Biochemist: The target is a RiboL-PSP-HEPN domain-containing protein from Alphaproteobacteria.

Target sequence: MPLSLVLVDELIAARCNLHGGNPGAPRRLNDGSHEGRALNRACVVMLSSSLQAFVGEVFLACSEKAFGRTLNGDERKDYIATWSRWGNPSDANIITLFRRLGVHDVFDGLSWQGQASETLKSNFDRINQVRNRIAHGAEITVDGAPYALRLGNITRWRNIANTFGERFEAHALGKFE

Starting minibinder: MSEEELSDQEIYFVVQFILGNGSDLNDPEVDEFIKKYGDIRELIRKLKERLKSYSGYARKLIKRAISLLEERLKNQ

Structural biologist: Every structure and binding outcome here is a computational prediction, not an assay result.

Biochemist: The first trial is L61A, in the binder's fourth helix. What happens?

Structural biologist: It is a far poorer predicted binder, and the starting design remains the incumbent. Leu61 rests against the target's Phe67 and Leu101. With alanine the complex cannot be modelled with confidence, which suggests that this hydrophobic patch needs a longer side chain to cover it.

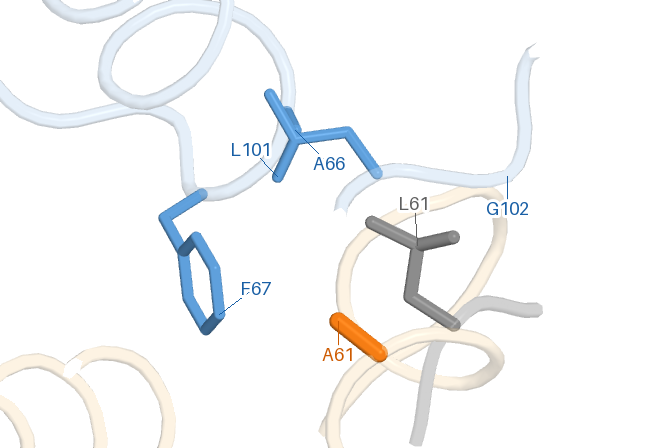
L61A near the target's Phe67 and Leu101, with the old side chain gray, the new one orange and target residues blue. Only one of the repeated predictions is pictured each time, with dashes for its possible hydrogen bonds; the description keeps to bonds found in a majority of the models.

Biochemist: What about Y12F, in the binder's first helix?

Structural biologist: This too is a far poorer predicted binder, so it is dropped. Tyr12 lies against the target's Ser63, Phe67, Arg69, Leu71 and Tyr79, and hydrogen-bonds to Ser63 and the backbone of Ser63 and Glu64. Phenylalanine keeps the packing but lacks the hydroxyl, so the missing hydrogen bonds may explain the loss in this particular design.

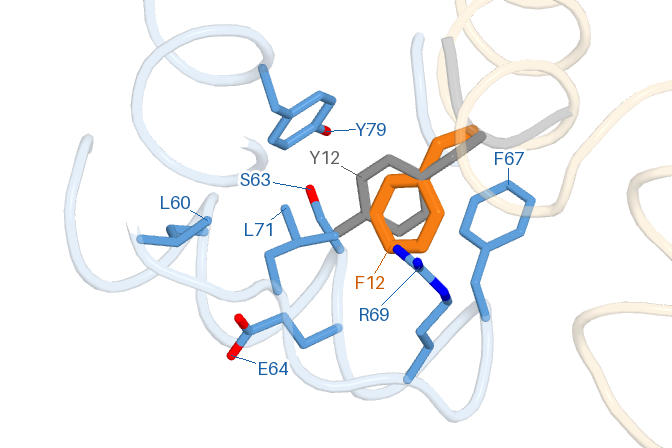
Y12F with the target's Ser63, Glu64, Phe67, Arg69, Leu71 and Tyr79.

Biochemist: And Q16Y, a turn further along that helix?

Structural biologist: The result is a far poorer predicted binder, and Gln16 stays. The glutamine fits among the target's Phe67, Tyr79, Arg100 and Leu101, hydrogen-bonding to Tyr79. The variant has no reliable placement on the target, perhaps because a rigid ring is too bulky for that space.

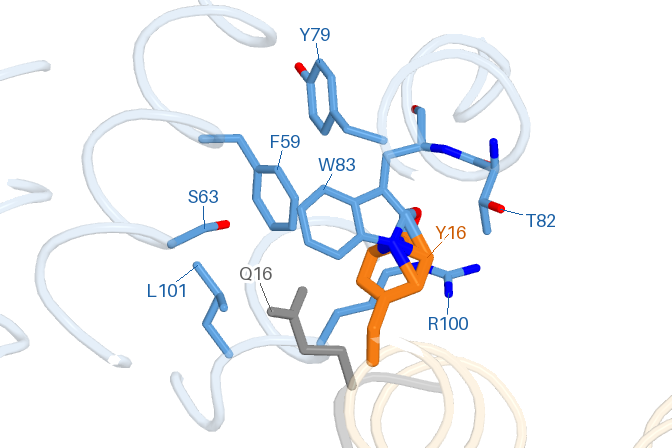
Q16Y among target residues including Tyr79, Arg100 and Leu101.

Biochemist: How does F13M fare, also in the first helix?

Structural biologist: It is a better predicted binder and becomes the incumbent. Phe13 touches the target's Thr82, whereas methionine reaches Tyr79 as well, possibly because its flexible chain follows the surface more closely. Elsewhere, the binder's Tyr54 settles against the target's Arg69, and its Ser53 makes a backbone hydrogen bond to that arginine. The binder's Arg50 also approaches Arg69, bringing like charges together, but the net change is favorable.

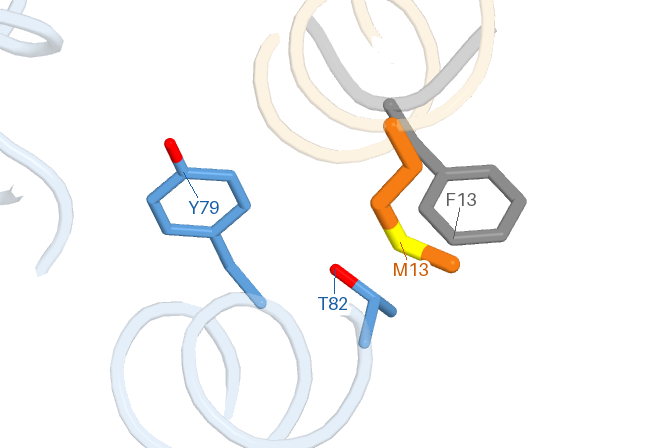
F13M beside the target's Tyr79 and Thr82.

Biochemist: What does Y57F do in the binder's fourth helix?

Structural biologist: It gives a poorer predicted binder, so we keep Tyr57. Either ring sits against the target's Ala66 and Phe176, but only tyrosine can hydrogen-bond to the backbone of the target's Leu101. That bond probably helps anchor the helix. Contacts shift elsewhere too, including loss of the salt bridge from the binder's Asp8 to the target's Arg69.

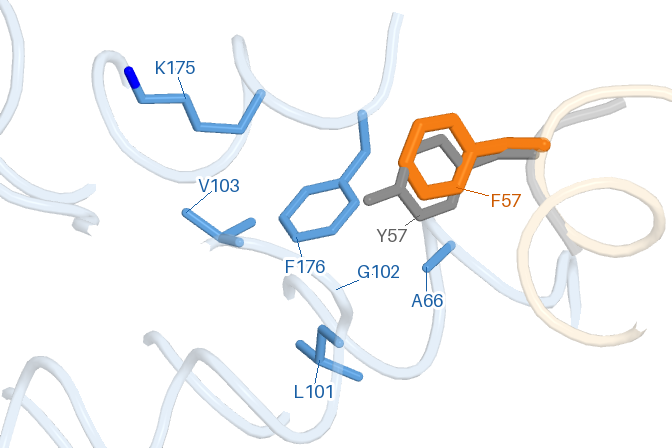
Y57F near the target's Ala66, Leu101 and Phe176.

Biochemist: And Y54H, in the binder loop just before that helix?

Structural biologist: The variant is a poorer predicted binder and is set aside. Tyr54 leans on the target's Arg69, while histidine finds no lasting contact. A broad aromatic ring is a good partner for arginine, and the smaller, more polar histidine may be a weak substitute. The binder's Met13 also loses touch with the target's Thr82.

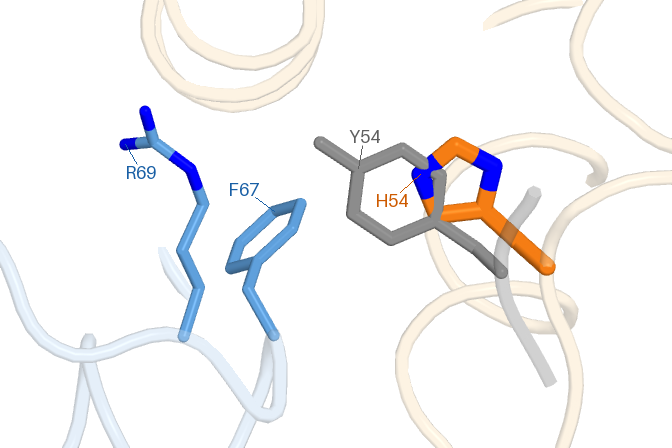
Y54H with the target's Phe67 and Arg69.

Biochemist: Back in the first helix, what comes of G20W?

Structural biologist: A far poorer predicted binder, which leaves the incumbent in place. Gly20 only grazes the target's Arg99 and Arg100, and the tryptophan variant yields no trustworthy model of the complex. I infer that the helix passes too close to the target here to accommodate so large a side chain.

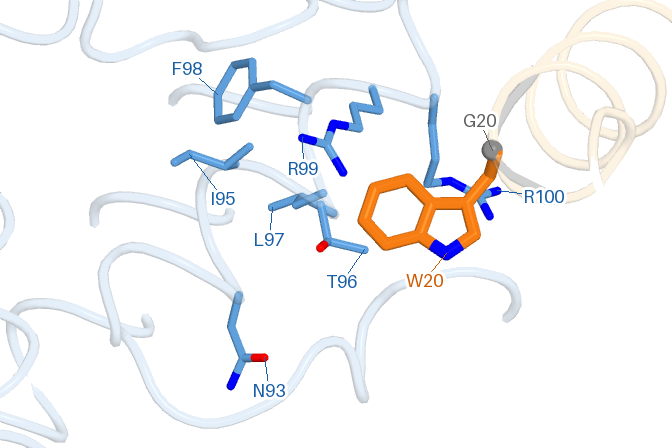
G20W laid onto the earlier design's pose, near the target's Arg99 and Arg100.

Biochemist: How about I11L in the same helix?

Structural biologist: It is a comparable predicted binder, so Ile11 stays. Isoleucine touches the target's Phe67, whereas leucine makes no consistent contact, and the binder's Tyr12 stops packing against the target's Ser63. Those contacts seem to contribute little.

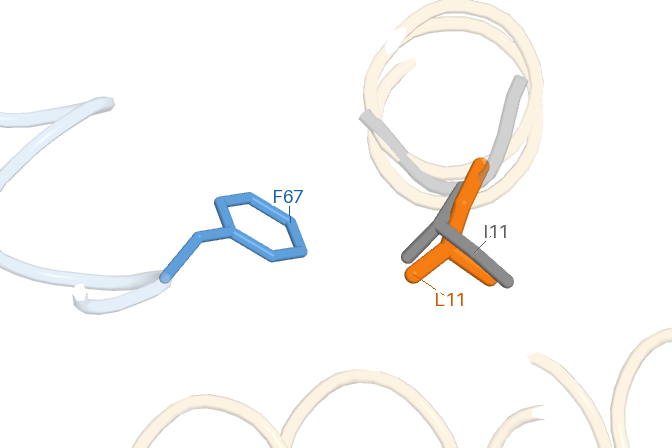
I11L beside the target's Phe67.

Biochemist: What happens with Q9F, near the start of that helix?

Structural biologist: We get a better predicted binder, and the new incumbent carries Phe9 along with Met13. Gln9 lies against the target's Glu75, but the ring extends across Leu71, Glu75, Asp78 and Tyr79. It plausibly buries leucine and tyrosine surface, together with the nonpolar stems of the acidic side chains. The binder's Tyr12 trades a hydrogen bond to the target's Arg69 backbone for bonds to Ser63 and the Glu64 backbone. The gain comes even though the binder's Asp8 loses its salt bridge and Ile11 its packing.

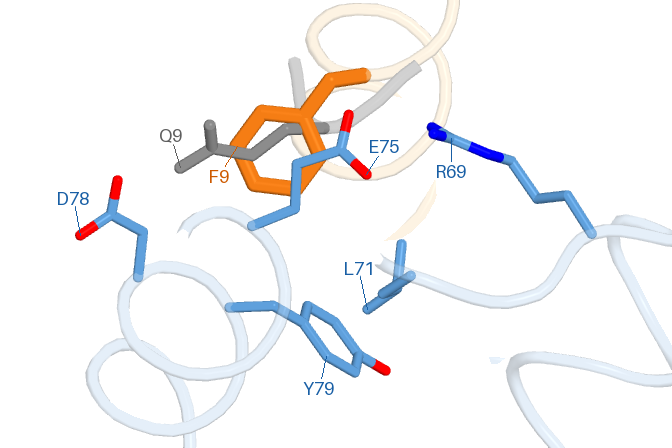
Q9F with the target's Leu71, Glu75, Asp78 and Tyr79.

Biochemist: And F9M at that same position?

Structural biologist: Methionine makes it a poorer predicted binder, so Phe9 is retained. It still meets the target's Glu75 and Tyr79 but misses Leu71 and Asp78, and the binder's Met13 slips off the target's Thr82. Hydrophobicity alone appears insufficient, and the breadth of the ring may be what counts.

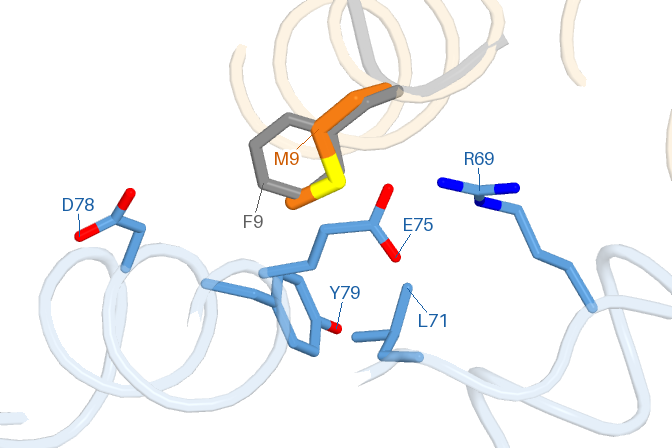
F9M against the target's Leu71, Glu75, Asp78 and Tyr79.

Biochemist: What about a polar side chain there, with F9N?

Structural biologist: That is also a poorer predicted binder than the incumbent and is discarded. Asparagine reaches only the target's Glu75, giving up the rest of the surface that phenylalanine covers. The binder's Asp8 now touches the target's Arg69, but its Met13 again leaves Thr82. Reduced coverage is the likely cost.

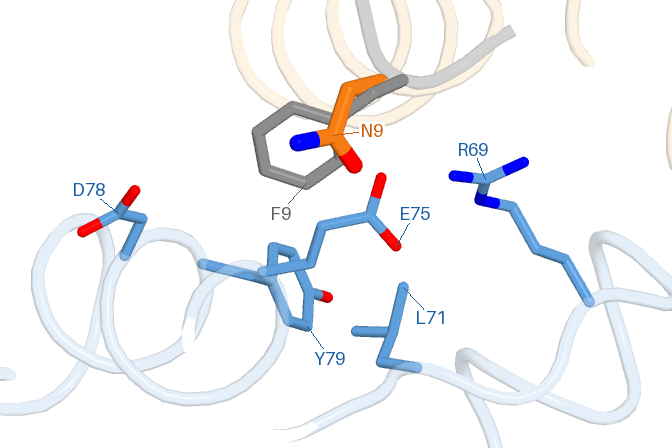
F9N near the target's Leu71, Glu75, Asp78 and Tyr79.

Biochemist: How does N21Q do, further along the first helix?

Structural biologist: It is neither a better nor a poorer predicted binder, and the incumbent stands. Asn21 merely brushes the target's Arg100, and the longer glutamine holds no contact. The position seems peripheral to the interface.

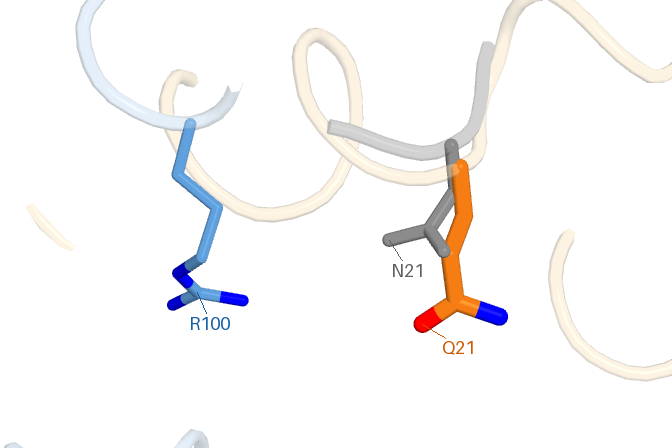
N21Q beside the target's Arg100.

Biochemist: And A58V, in the binder's fourth helix?

Structural biologist: It is about as good a predicted binder, and Ala58 remains. Both side chains touch the target's Phe67. With valine, the main-chain hydrogen bond to the target's Ala66 disappears, as does the contact between the binder's Met13 and the target's Thr82. The contacts don't explain why those losses make so little difference.

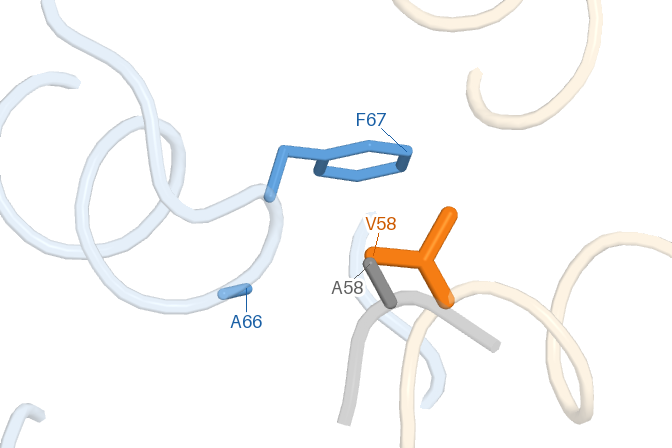
A58V with the target's Ala66 and Phe67.

Biochemist: Returning to binder position 9, what does F9T give?

Structural biologist: A poorer predicted binder, so phenylalanine keeps its place. Threonine touches and hydrogen-bonds to the target's Glu75 but leaves Leu71, Asp78 and Tyr79. The binder's Asp8 regains its salt bridge to the target's Arg69 and Ile11 its packing on Phe67, while Tyr12 loses its bonds to Ser63 and Glu64. The new contacts apparently cannot make up for the ring.

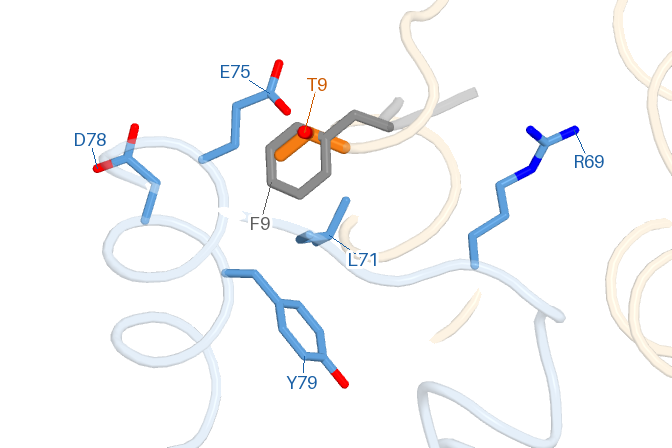
F9T near the target's Leu71, Glu75, Asp78 and Tyr79.

Biochemist: What does Y12F do now that the binder carries Phe9 and Met13?

Structural biologist: This time it is an equally good predicted binder, though the incumbent keeps Tyr12. As before, the ring holds its packing and loses the hydrogen bonds to the target's Ser63 and Glu64 backbone. Perhaps the added packing nearby makes those bonds dispensable, but we cannot assign that to Phe9 or Met13 individually. The same mutation can have very different effects in different backgrounds.

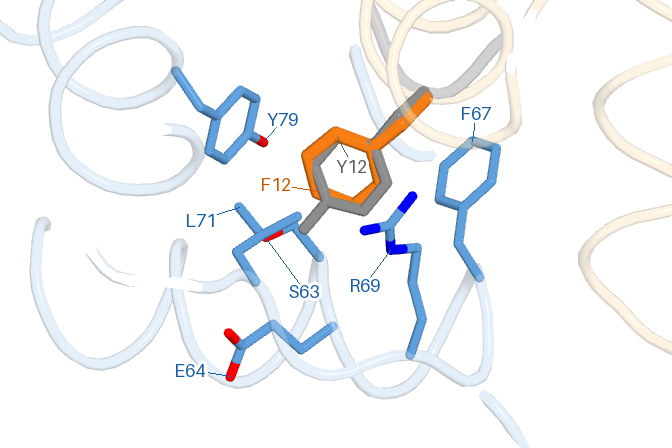
Y12F among the target's Ser63, Glu64, Phe67, Arg69, Leu71 and Tyr79.

Biochemist: And Y12M, which removes the ring as well?

Structural biologist: It is again a comparable predicted binder, and is not carried forward. Methionine keeps the packing against the target's Ser63, Phe67, Leu71 and Tyr79, but loses Arg69 and the hydrogen bonds. The binder's Gln16 gains a hydrogen bond to the target's Ser63 while ceasing to pack against Tyr79. The binder's Met13 reaches the target's Trp83, and its Arg64 releases the target's Gly102 backbone. In this background, filling the site with a hydrophobic side chain seems sufficient.

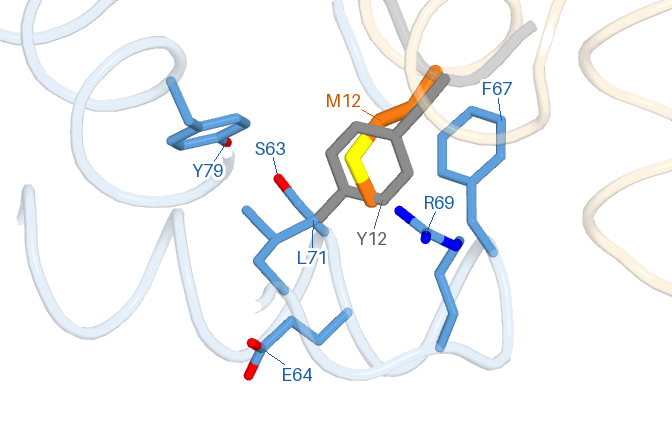
Y12M with the target's Ser63, Glu64, Phe67, Arg69, Leu71 and Tyr79.

Biochemist: Which design is best overall?

Structural biologist: The one carrying F13M and Q9F. It is a far better predicted binder than the starting design, and its interface is modelled with confidence.

Final sequence: MSEEELSDFEIYMVVQFILGNGSDLNDPEVDEFIKKYGDIRELIRKLKERLKSYSGYARKLIKRAISLLEERLKNQ

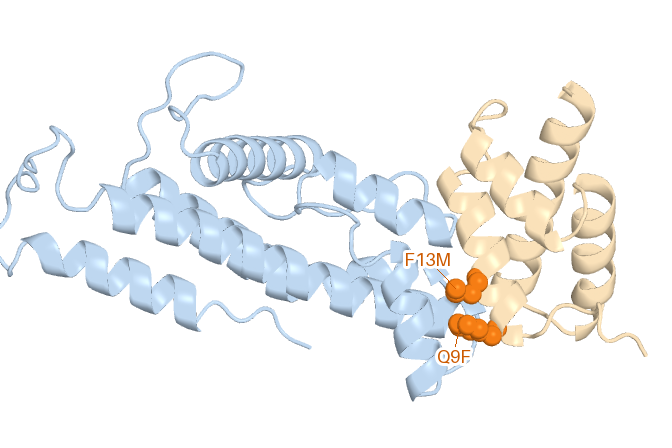
The final complex, with the target pale blue, the binder pale orange and the side chains that differ from the start as orange spheres.

Biochemist: So what does this target want from a binder?

Structural biologist: The predictions favor covering the target's surface around Phe67, Leu71, Tyr79 and Leu101 with the binder's first and fourth helices. In the first, they favor a broad aromatic ring at position 9, flexible methionine at 13 and glutamine at 16, hydrogen-bonding to the target's Tyr79. Position 12 takes a sizeable hydrophobic side chain, with tyrosine the safest choice because its hydroxyl matters in the starting design. The binder's Val15 and Leu19 also contact the target, but are untested.

In and beside the fourth helix, the predictions favor leucine at 61 against the hydrophobic patch, tyrosine at 57 for its bond to the target's Leu101 backbone, and tyrosine at 54, apparently for its contact with Arg69. Binder positions 11, 21 and 58 tolerate the conservative changes tried. The predictions argue against bulky rings at 16 and 20, shortening Leu61, and replacing Phe9 with a narrower or small polar side chain, even one that adds a hydrogen bond.